# Antibody replacements against a Halomonadaceae AIG2-like protein

The target is a gamma-glutamylcyclotransferase AIG2-like domain-containing protein from Halomonadaceae.

Target sequence: MHLRYLREAIADTPRVAVYGTLKQGFNNAHCLSGATLLGSDITPALTLYDIGPYPGAKWQPSKGVTIEVYRINVDHLAELDRLEDYRIDAPTEGEYVRQQITTRFSRAWVYLYNPSVVGKPAIYEGGWRMPNSRNVQPGR

Starting antibody Fv, numbered sequentially along each chain: VH: QVQLQQWGAGLLKPSETLSLTCAVYGGYVGTYNWSWIRQPPGKGLEWIGEIDHRGITNYNPSLKSRVTMSVDTSKNQFSLKVSSVTAADTAVYFCARAFVRSGAADVWGKGTTVTVSS VL: QSVLTQPPSASGTPGQRVSISCSGSSSNIGINYVWWYQQLPGTAPKLLIFYDDRRPSGVPDRFSGSKSGTSASLAISGLRSEDEADYYCAALDSSLGYLVFGTGTKVTVL

The two are predicted to dock like this:
């Protein structure tokens, strides 16, 4: 059951756009080990919010938020869904929901943040930065 | 939906090794983290540790020297061992499914009462 | 010594509102979500509130969560006899690197 959904998602598009802890040099980049980095893009379709140890994206206009786009397989997508708490059977109960975004490398999956961002700092341009003063471990 | 069934020996002597197993039904051990939490009689909840499907662990430092967790993906099970038990290890032990980022539990086993005799 | 501190008890009569505090720090409640658990006598804990203030399917809307700074609160409105239980908050502590539970609050319905 779960594997079928992952295979169907990859058949639809074998790419993911990332903007946070999954980027090169960040604490969760290992989840994309063996994936092909296609490149960077700038999207005006997302605003990022600083949740603290990681960011969240909303479908809100921006001046250009930086994303990295990877070609991925089923195993990568399974690990990303696990990390981001994407719940295919109950998408509103997870921390993130997986949706699609247009990039210069074609359509890609992207994780959108479900909870409220009221009171969280917005990032309308550029990218989210890893907090220097915190020791953030892999899987967080 | 997802259910956790746990078992193991409930009566131990001091210095013995506690060994508990938790089976996952209606789900797959590779889709979350898996944790053990204990509760001494009349007391609060104490997080023991968590494990993922690759066998990567994170343990409560106060117990780390005596705790070993394992996962058997072929049986869809995970396990807890606590060595050199004393009366302070008397508790109800729960297995749980945990969210990856927070470690918070959303599905709990029914608990196993473990008594360490004096 | 406890990372998350709760009052040991709280009480009310049927129909009243009861609130339970959970006091933490900038390394846990201040930057991470708060989770609430209900534990009925003789049973395993059950997830009651997740992501600070959301209810899982099947939890009545008379249970609500809130957070301000490094403290969180669980409120039970329209108190009922079946709400008599132990309640625990929990949060990841980013300095320690693992989930910590609050000290627990026994709610008594008078």
């Amino acid at each position: 059951m779960h594997l079928r959904y992952l295979r169907e998602a990859i058949a639809d598009t074998p790419r993911v756009a990332v903007y946070g802890t999954l980027k090169q040099g960040f604490n969760n980049a290992h989840c994309l080990s063996g994936a092909t980095l296609l490149g960077s893009d700038i999207t005006p379709a997302l605003t990022l919010y600083d949740i603290g140890p990681y960011p969240g994206a909303k479908w809100q206009p921006s001046k250009g938020v930086t994303i990295e786009v990877y070609r991925i397989n089923v195993d990568h997508l399974a690990e990303l869904d696990r990390l981001e708490d994407y719940r295919i059977d109950a998408p509103t109960e997870g921390e993130y929901v997986r949706q699609q975004i247009t990039t210069r490398f074609s359509r890609a999956w992207v994780y959108l943040y479900n909870p409220s961002v009221v009171g969280k700092p917005a990032i309308y341009e550029g990218g989210w930065r890893m907090p220097n003063s915190r020791n953030v471990q892999p899987g967080r | 939906q997802v259910q956790l069934q746990q078992w193991g020996a409930g009566l131990l002597k001091p210095s013995e090794t506690l060994s508990l197993t938790c089976a996952v039904y209606g789900g797959y051990v590779g889709t979350y983290n898996w944790s053990w939490i204990r509760q001494p009689p009349g007391k609060g909840l104490e997080w023991i540790g968590e494990i993922d499907h690759r066998g990567i662990t994170n343990y409560n430092p106060s117990l780390k020297s005596r705790v070993t967790m394992s996962v058997d993906t072929s049986k869809n099970q995970f396990s807890l061992k606590v060595s050199s038990v004393t009366a302070a290890d008397t508790a109800v032990y729960f297995c749980a499914r945990a969210f990856v980022r927070s470690g918070a539990a959303d599905v709990w086993g029914k608990g196993t009462t473990v008594t360490v005799s004096s | 010594q406890s990372v998350l501190t709760q009052p040991p008890s709280a009480s009310g009569t049927p129909g009243q509102r009861v609130s339970i505090s959970c006091s933490g720090s900038s390394s846990n409640i201040g930057i991470n979500y708060v989770w609430w658990y209900q534990q009925l006598p003789g049973t395993a804990p059950k997830l009651l509130i997740f992501y600070d203030d959301r209810r899982p399917s099947g939890v009545p809307d008379r249970f609500s969560g809130s957070k301000s700074g490094t403290s969180a609160s669980l409120a039970i409105s329209g108190l009922r006899s079946e709400d008599e239980a132990d309640y625990y908050c929990a949060a990841l502590d980013s300095s320690l690197g693992y989930l910590v539970f609050g000290t627990g609050t026994k709610v008594t319905v008078l």

All structures and binding effects here are computed predictions, not measurements.

## Heavy-chain S to E at position 102

Problem: How does an acid fare in CDR-H3?

Solution: Predicted affinity decreases sharply, so the parent stays. Serine only grazes target R140, and glutamate yields no reliable pose. Target E84 and D85, near this loop, may repel the added charge.

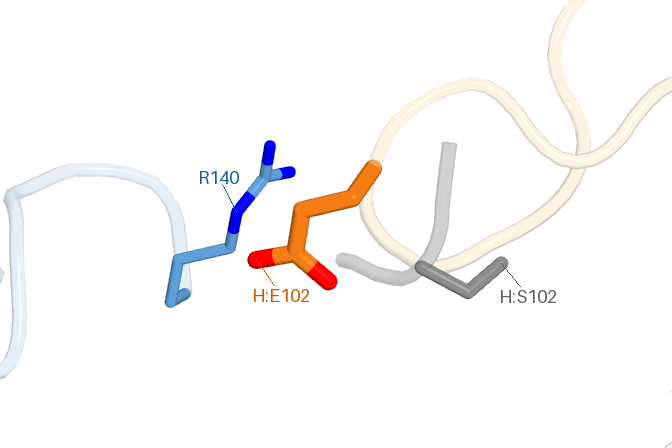
Heavy-chain S (gray) to E (orange) at position 102, overlaid on the parent's pose, with target R140 (blue). Throughout, dashed lines are the polar contacts of just the one model drawn; the text counts only contacts that most of the models share.

## Heavy-chain T to D at position 31

Problem: What does an acid do in CDR-H1?

Solution: Predicted affinity is much higher, and this variant becomes the parent. Threonine barely reaches target R82, whereas aspartate forms a salt bridge with that helix residue, a plausible source of the gain. The pose also shifts: heavy-chain Y32 now lies against target R87, while heavy-chain E50 and R54 lose their salt bridges.

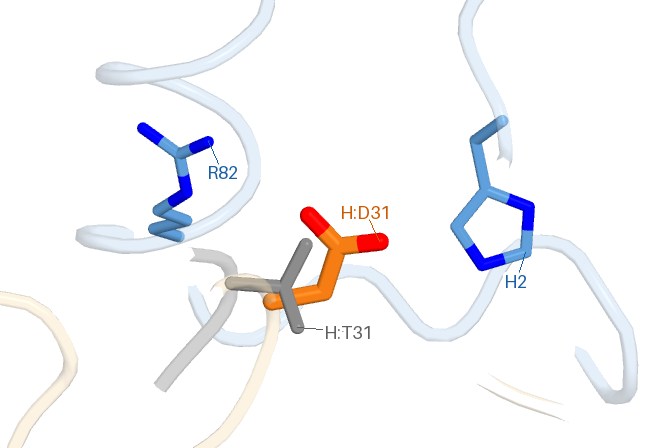
Heavy-chain T to D at position 31, with target H2 and R82.

## Light-chain Y to F at position 51

Problem: Does this CDR-L2 hydroxyl matter?

Solution: Predicted affinity is essentially unchanged, and the parent stays. Both rings rest against target E95 and P115, suggesting that the hydroxyl is dispensable.

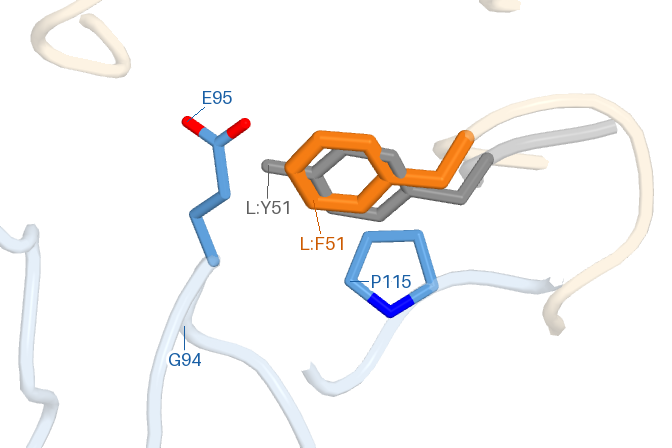
Light-chain Y to F at position 51, with target G94, E95 and P115.

## Heavy-chain V to Y at position 100

Problem: Does a large ring suit this CDR-H3 site?

Solution: The variant is expected to be a much weaker binder and is dropped. Valine packs against target D85 and hydrogen-bonds to it through the backbone. Tyrosine touches target L83, D85 and R140 but loses that bond, perhaps because its bulk displaces the loop.

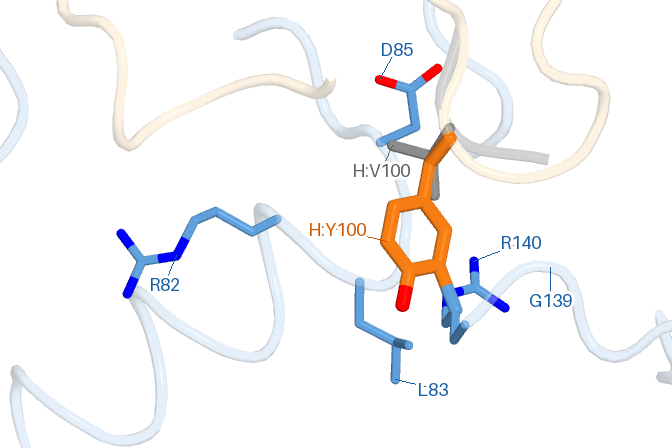
Heavy-chain V to Y at position 100, with target L83, D85 and R140.

## Heavy-chain R to Y at position 101; light-chain F to R at position 50 and L to Q at position 92

Problem: What follows from changing both CDR3 loops and the framework?

Solution: Predicted affinity is far lower, so the parent stays. Heavy-chain R101 forms salt bridges with target E84 and E95, light-chain F50 leans on target E93, and light-chain L92 has no steady partner. The variant cannot be placed reliably. Losing the bridges may hurt, but no replacement is isolated.

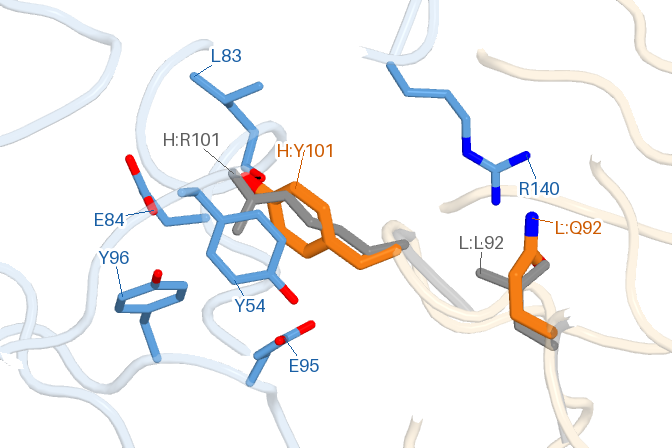
Heavy-chain R to Y at position 101 and light-chain L to Q at position 92, with target E84, E95 and R140.

## Heavy-chain A to D at position 98 and R to K at position 101; light-chain R to S at position 54

Problem: How do an added acid, a swapped base and a removed base combine?

Solution: Predicted affinity decreases greatly, and none is kept. In the parent, the heavy-chain A98 backbone hydrogen-bonds to target R87, and light-chain R54 to the target T92 backbone. Lysine retains R101's charge but may miss its salt-bridge geometry. With no dependable pose, the cause remains open.

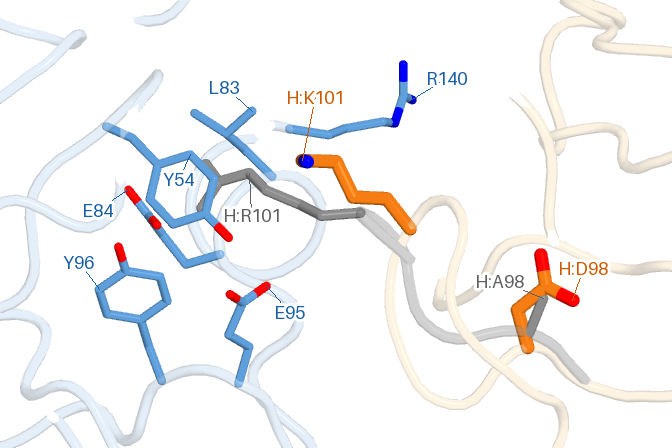
Heavy-chain A to D at position 98 and R to K at position 101, overlaid on the parent's pose, with target Y54, E84 and E95.

## Heavy-chain V to Y at position 100; light-chain Y to F at position 51 and R to K at position 54

Problem: How does the tyrosine fare alongside two conservative replacements?

Solution: This is expected to be a far weaker binder, and the parent stays. No reliable pose shows whether the contacts with target D85, E95 and T92 survive. Heavy-chain Y100 is the likeliest cause, given its effect alone.

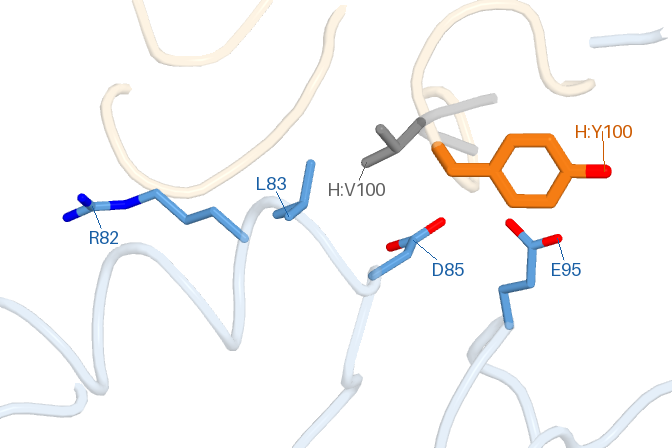
Heavy-chain V to Y at position 100, overlaid on the parent's pose, with target L83 and D85.

## Heavy-chain Y to F at position 28

Problem: Does this CDR-H1 hydroxyl matter?

Solution: Predicted affinity holds about level, so tyrosine stays. It packs against target M1, which phenylalanine only brushes. That contact may be minor, or offset by a regained salt bridge between heavy-chain E50 and target R140.

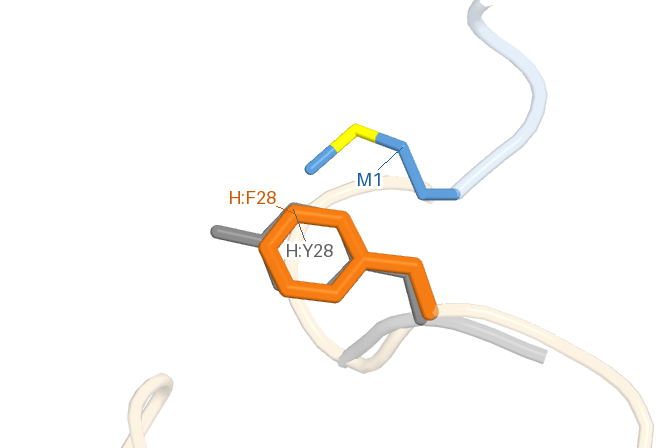
Heavy-chain Y to F at position 28, with target M1.

## Heavy-chain G to K at position 103

Problem: What does another positive charge do in CDR-H3?

Solution: Predicted affinity increases greatly, making this the parent. Glycine has no steady contact and lysine merely grazes target G139, so direct contacts do not explain the gain. Elsewhere, target R82 trades its bonds to heavy-chain G30 and D31 for hydrogen bonds to heavy-chain N33 and H53.

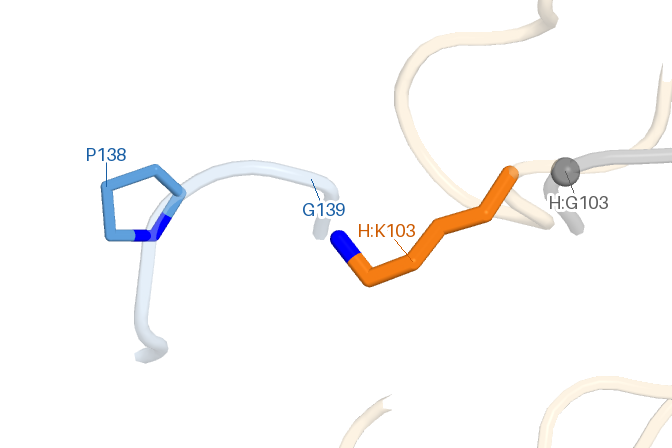
Heavy-chain G to K at position 103, with target P138 and G139.

## Heavy-chain S to Q at position 102; light-chain F to P at position 50 and Y to F at position 51

Problem: How do an amide, a framework proline and a removed hydroxyl combine?

Solution: Predicted affinity is higher, and all three carry forward. Where serine has no steady partner, heavy-chain Q102 hydrogen-bonds to target Y54 and E95. Light-chain P50 gives up the contact with target E93, while F51 preserves its packing. Glutamine's longer, neutral side chain plausibly helps, but its contribution is not isolated.

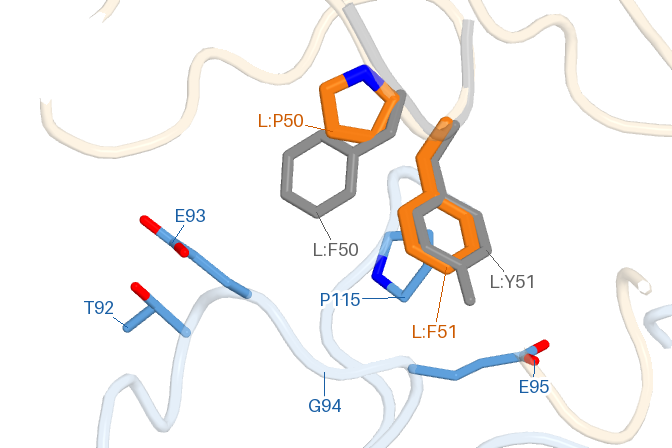
Light-chain F to P at position 50 and Y to F at position 51, with target E93, E95 and P115.

## Heavy-chain F to R at position 99

Problem: What happens when a CDR-H3 ring gives way to a charge?

Solution: Predicted affinity is much lower, so phenylalanine stays. Its ring lies across target D85, R87, G94 and E95. Arginine gains a salt bridge with D85 but sits near positive R87, and heavy-chain V100 loses its hold on D85. Repulsion and lost packing probably outweigh the new bridge.

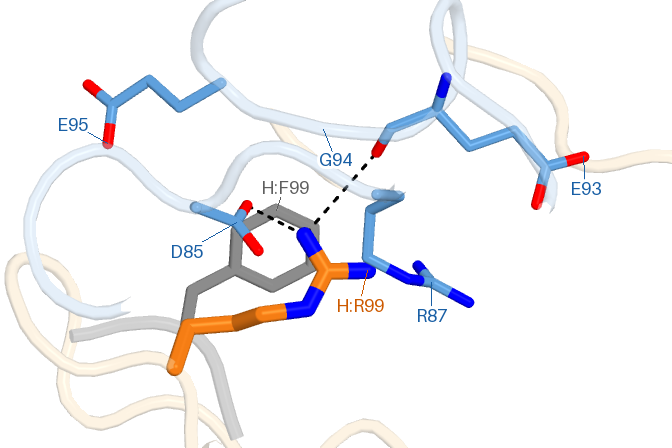
Heavy-chain F to R at position 99, with target D85, R87 and E93.

## Heavy-chain D to S at position 31, N to Q at position 33 and R to L at position 101

Problem: What comes of removing two charges and lengthening an amide?

Solution: The variant is expected to be a much weaker binder and is set aside. In the parent, heavy-chain D31 hydrogen-bonds to the target M1 backbone, N33 bonds to target R82, and R101 pairs with target E84. The new pose is uncertain, and the effects cannot be separated.

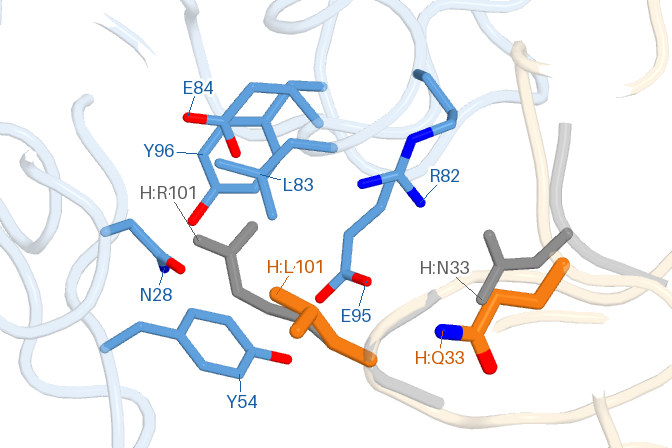
Heavy-chain N to Q at position 33 and R to L at position 101, overlaid on the parent's pose, with target Y54, R82 and E84.

## Light-chain D to S at position 53

Problem: Does this CDR-L2 acid contribute?

Solution: Predicted affinity is about the same, and the parent stays. Aspartate only skims target S116 and serine has no steady contact, suggesting a peripheral position.

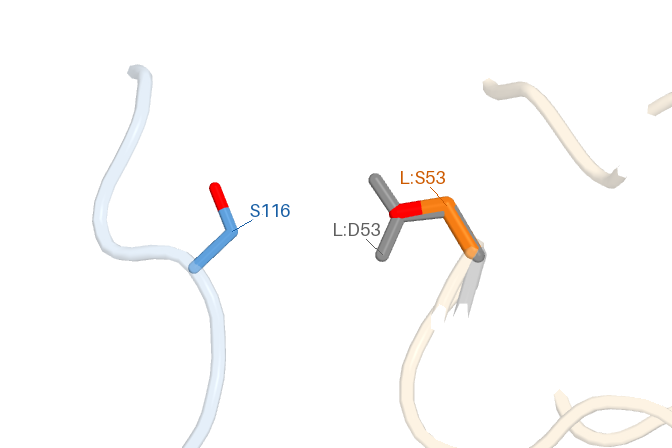
Light-chain D to S at position 53, with target S116.

## Heavy-chain G to S at position 30

Problem: What does a small polar side chain do here in CDR-H1?

Solution: Predicted affinity hardly moves, so glycine stays. Glycine grazes target R82, while serine hydrogen-bonds to the target M1 backbone. A bond to a possibly mobile chain end may be worth little.

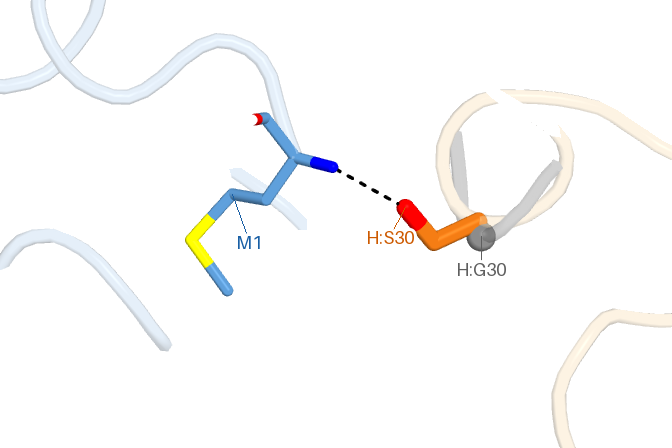
Heavy-chain G to S at position 30, with target M1.

## Heavy-chain R to L at position 101

Problem: How does leucine fare on its own?

Solution: Predicted affinity decreases steeply, and arginine stays. It hydrogen-bonds to target T21, packs against Y54 and L83, and forms a salt bridge with E84. Leucine gives no trustworthy pose, suggesting that a hydrophobic side chain cannot replace arginine's reach and polar bonds.

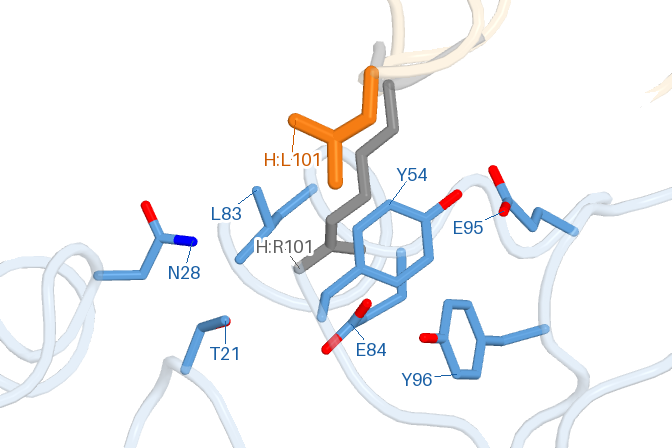
Heavy-chain R to L at position 101, overlaid on the parent's pose, with target T21, Y54 and E84.

## What this target wants from a binder

The best design carries heavy-chain D31, Q102 and K103 with light-chain P50 and F51. Its interface is confidently modelled, and it is expected to be a much stronger binder than the start.

Final sequence: VH: QVQLQQWGAGLLKPSETLSLTCAVYGGYVGDYNWSWIRQPPGKGLEWIGEIDHRGITNYNPSLKSRVTMSVDTSKNQFSLKVSSVTAADTAVYFCARAFVRQKAADVWGKGTTVTVSS VL: QSVLTQPPSASGTPGQRVSISCSGSSSNIGINYVWWYQQLPGTAPKLLIPFDDRRPSGVPDRFSGSKSGTSASLAISGLRSEDEADYYCAALDSSLGYLVFGTGTKVTVL

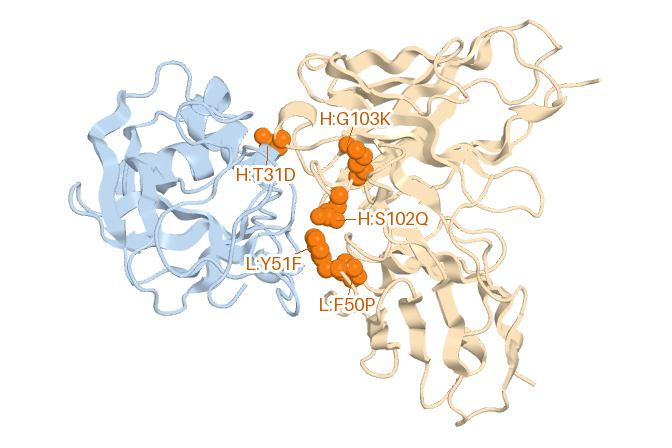
The final complex, with the target pale blue, the binder pale orange and side chains that differ from the start as orange spheres.

The predictions favor an interface centered on heavy-chain CDR-H3: an aromatic F99 against target D85 and R87, a compact V100 whose backbone bonds to target D85, and R101 reaching target E84. They also favor heavy-chain D31 and K103, though contacts do not explain the lysine's benefit. Neutral heavy-chain Q102 is favored as part of a combination. On the light chain, either tested ring at position 51 serves to cover target E95 and P115.

On the heavy chain, the predictions argue against an acid at 102, a bulky ring at 100, a positive charge at 99 beside target R87, and giving up the arginine at 101.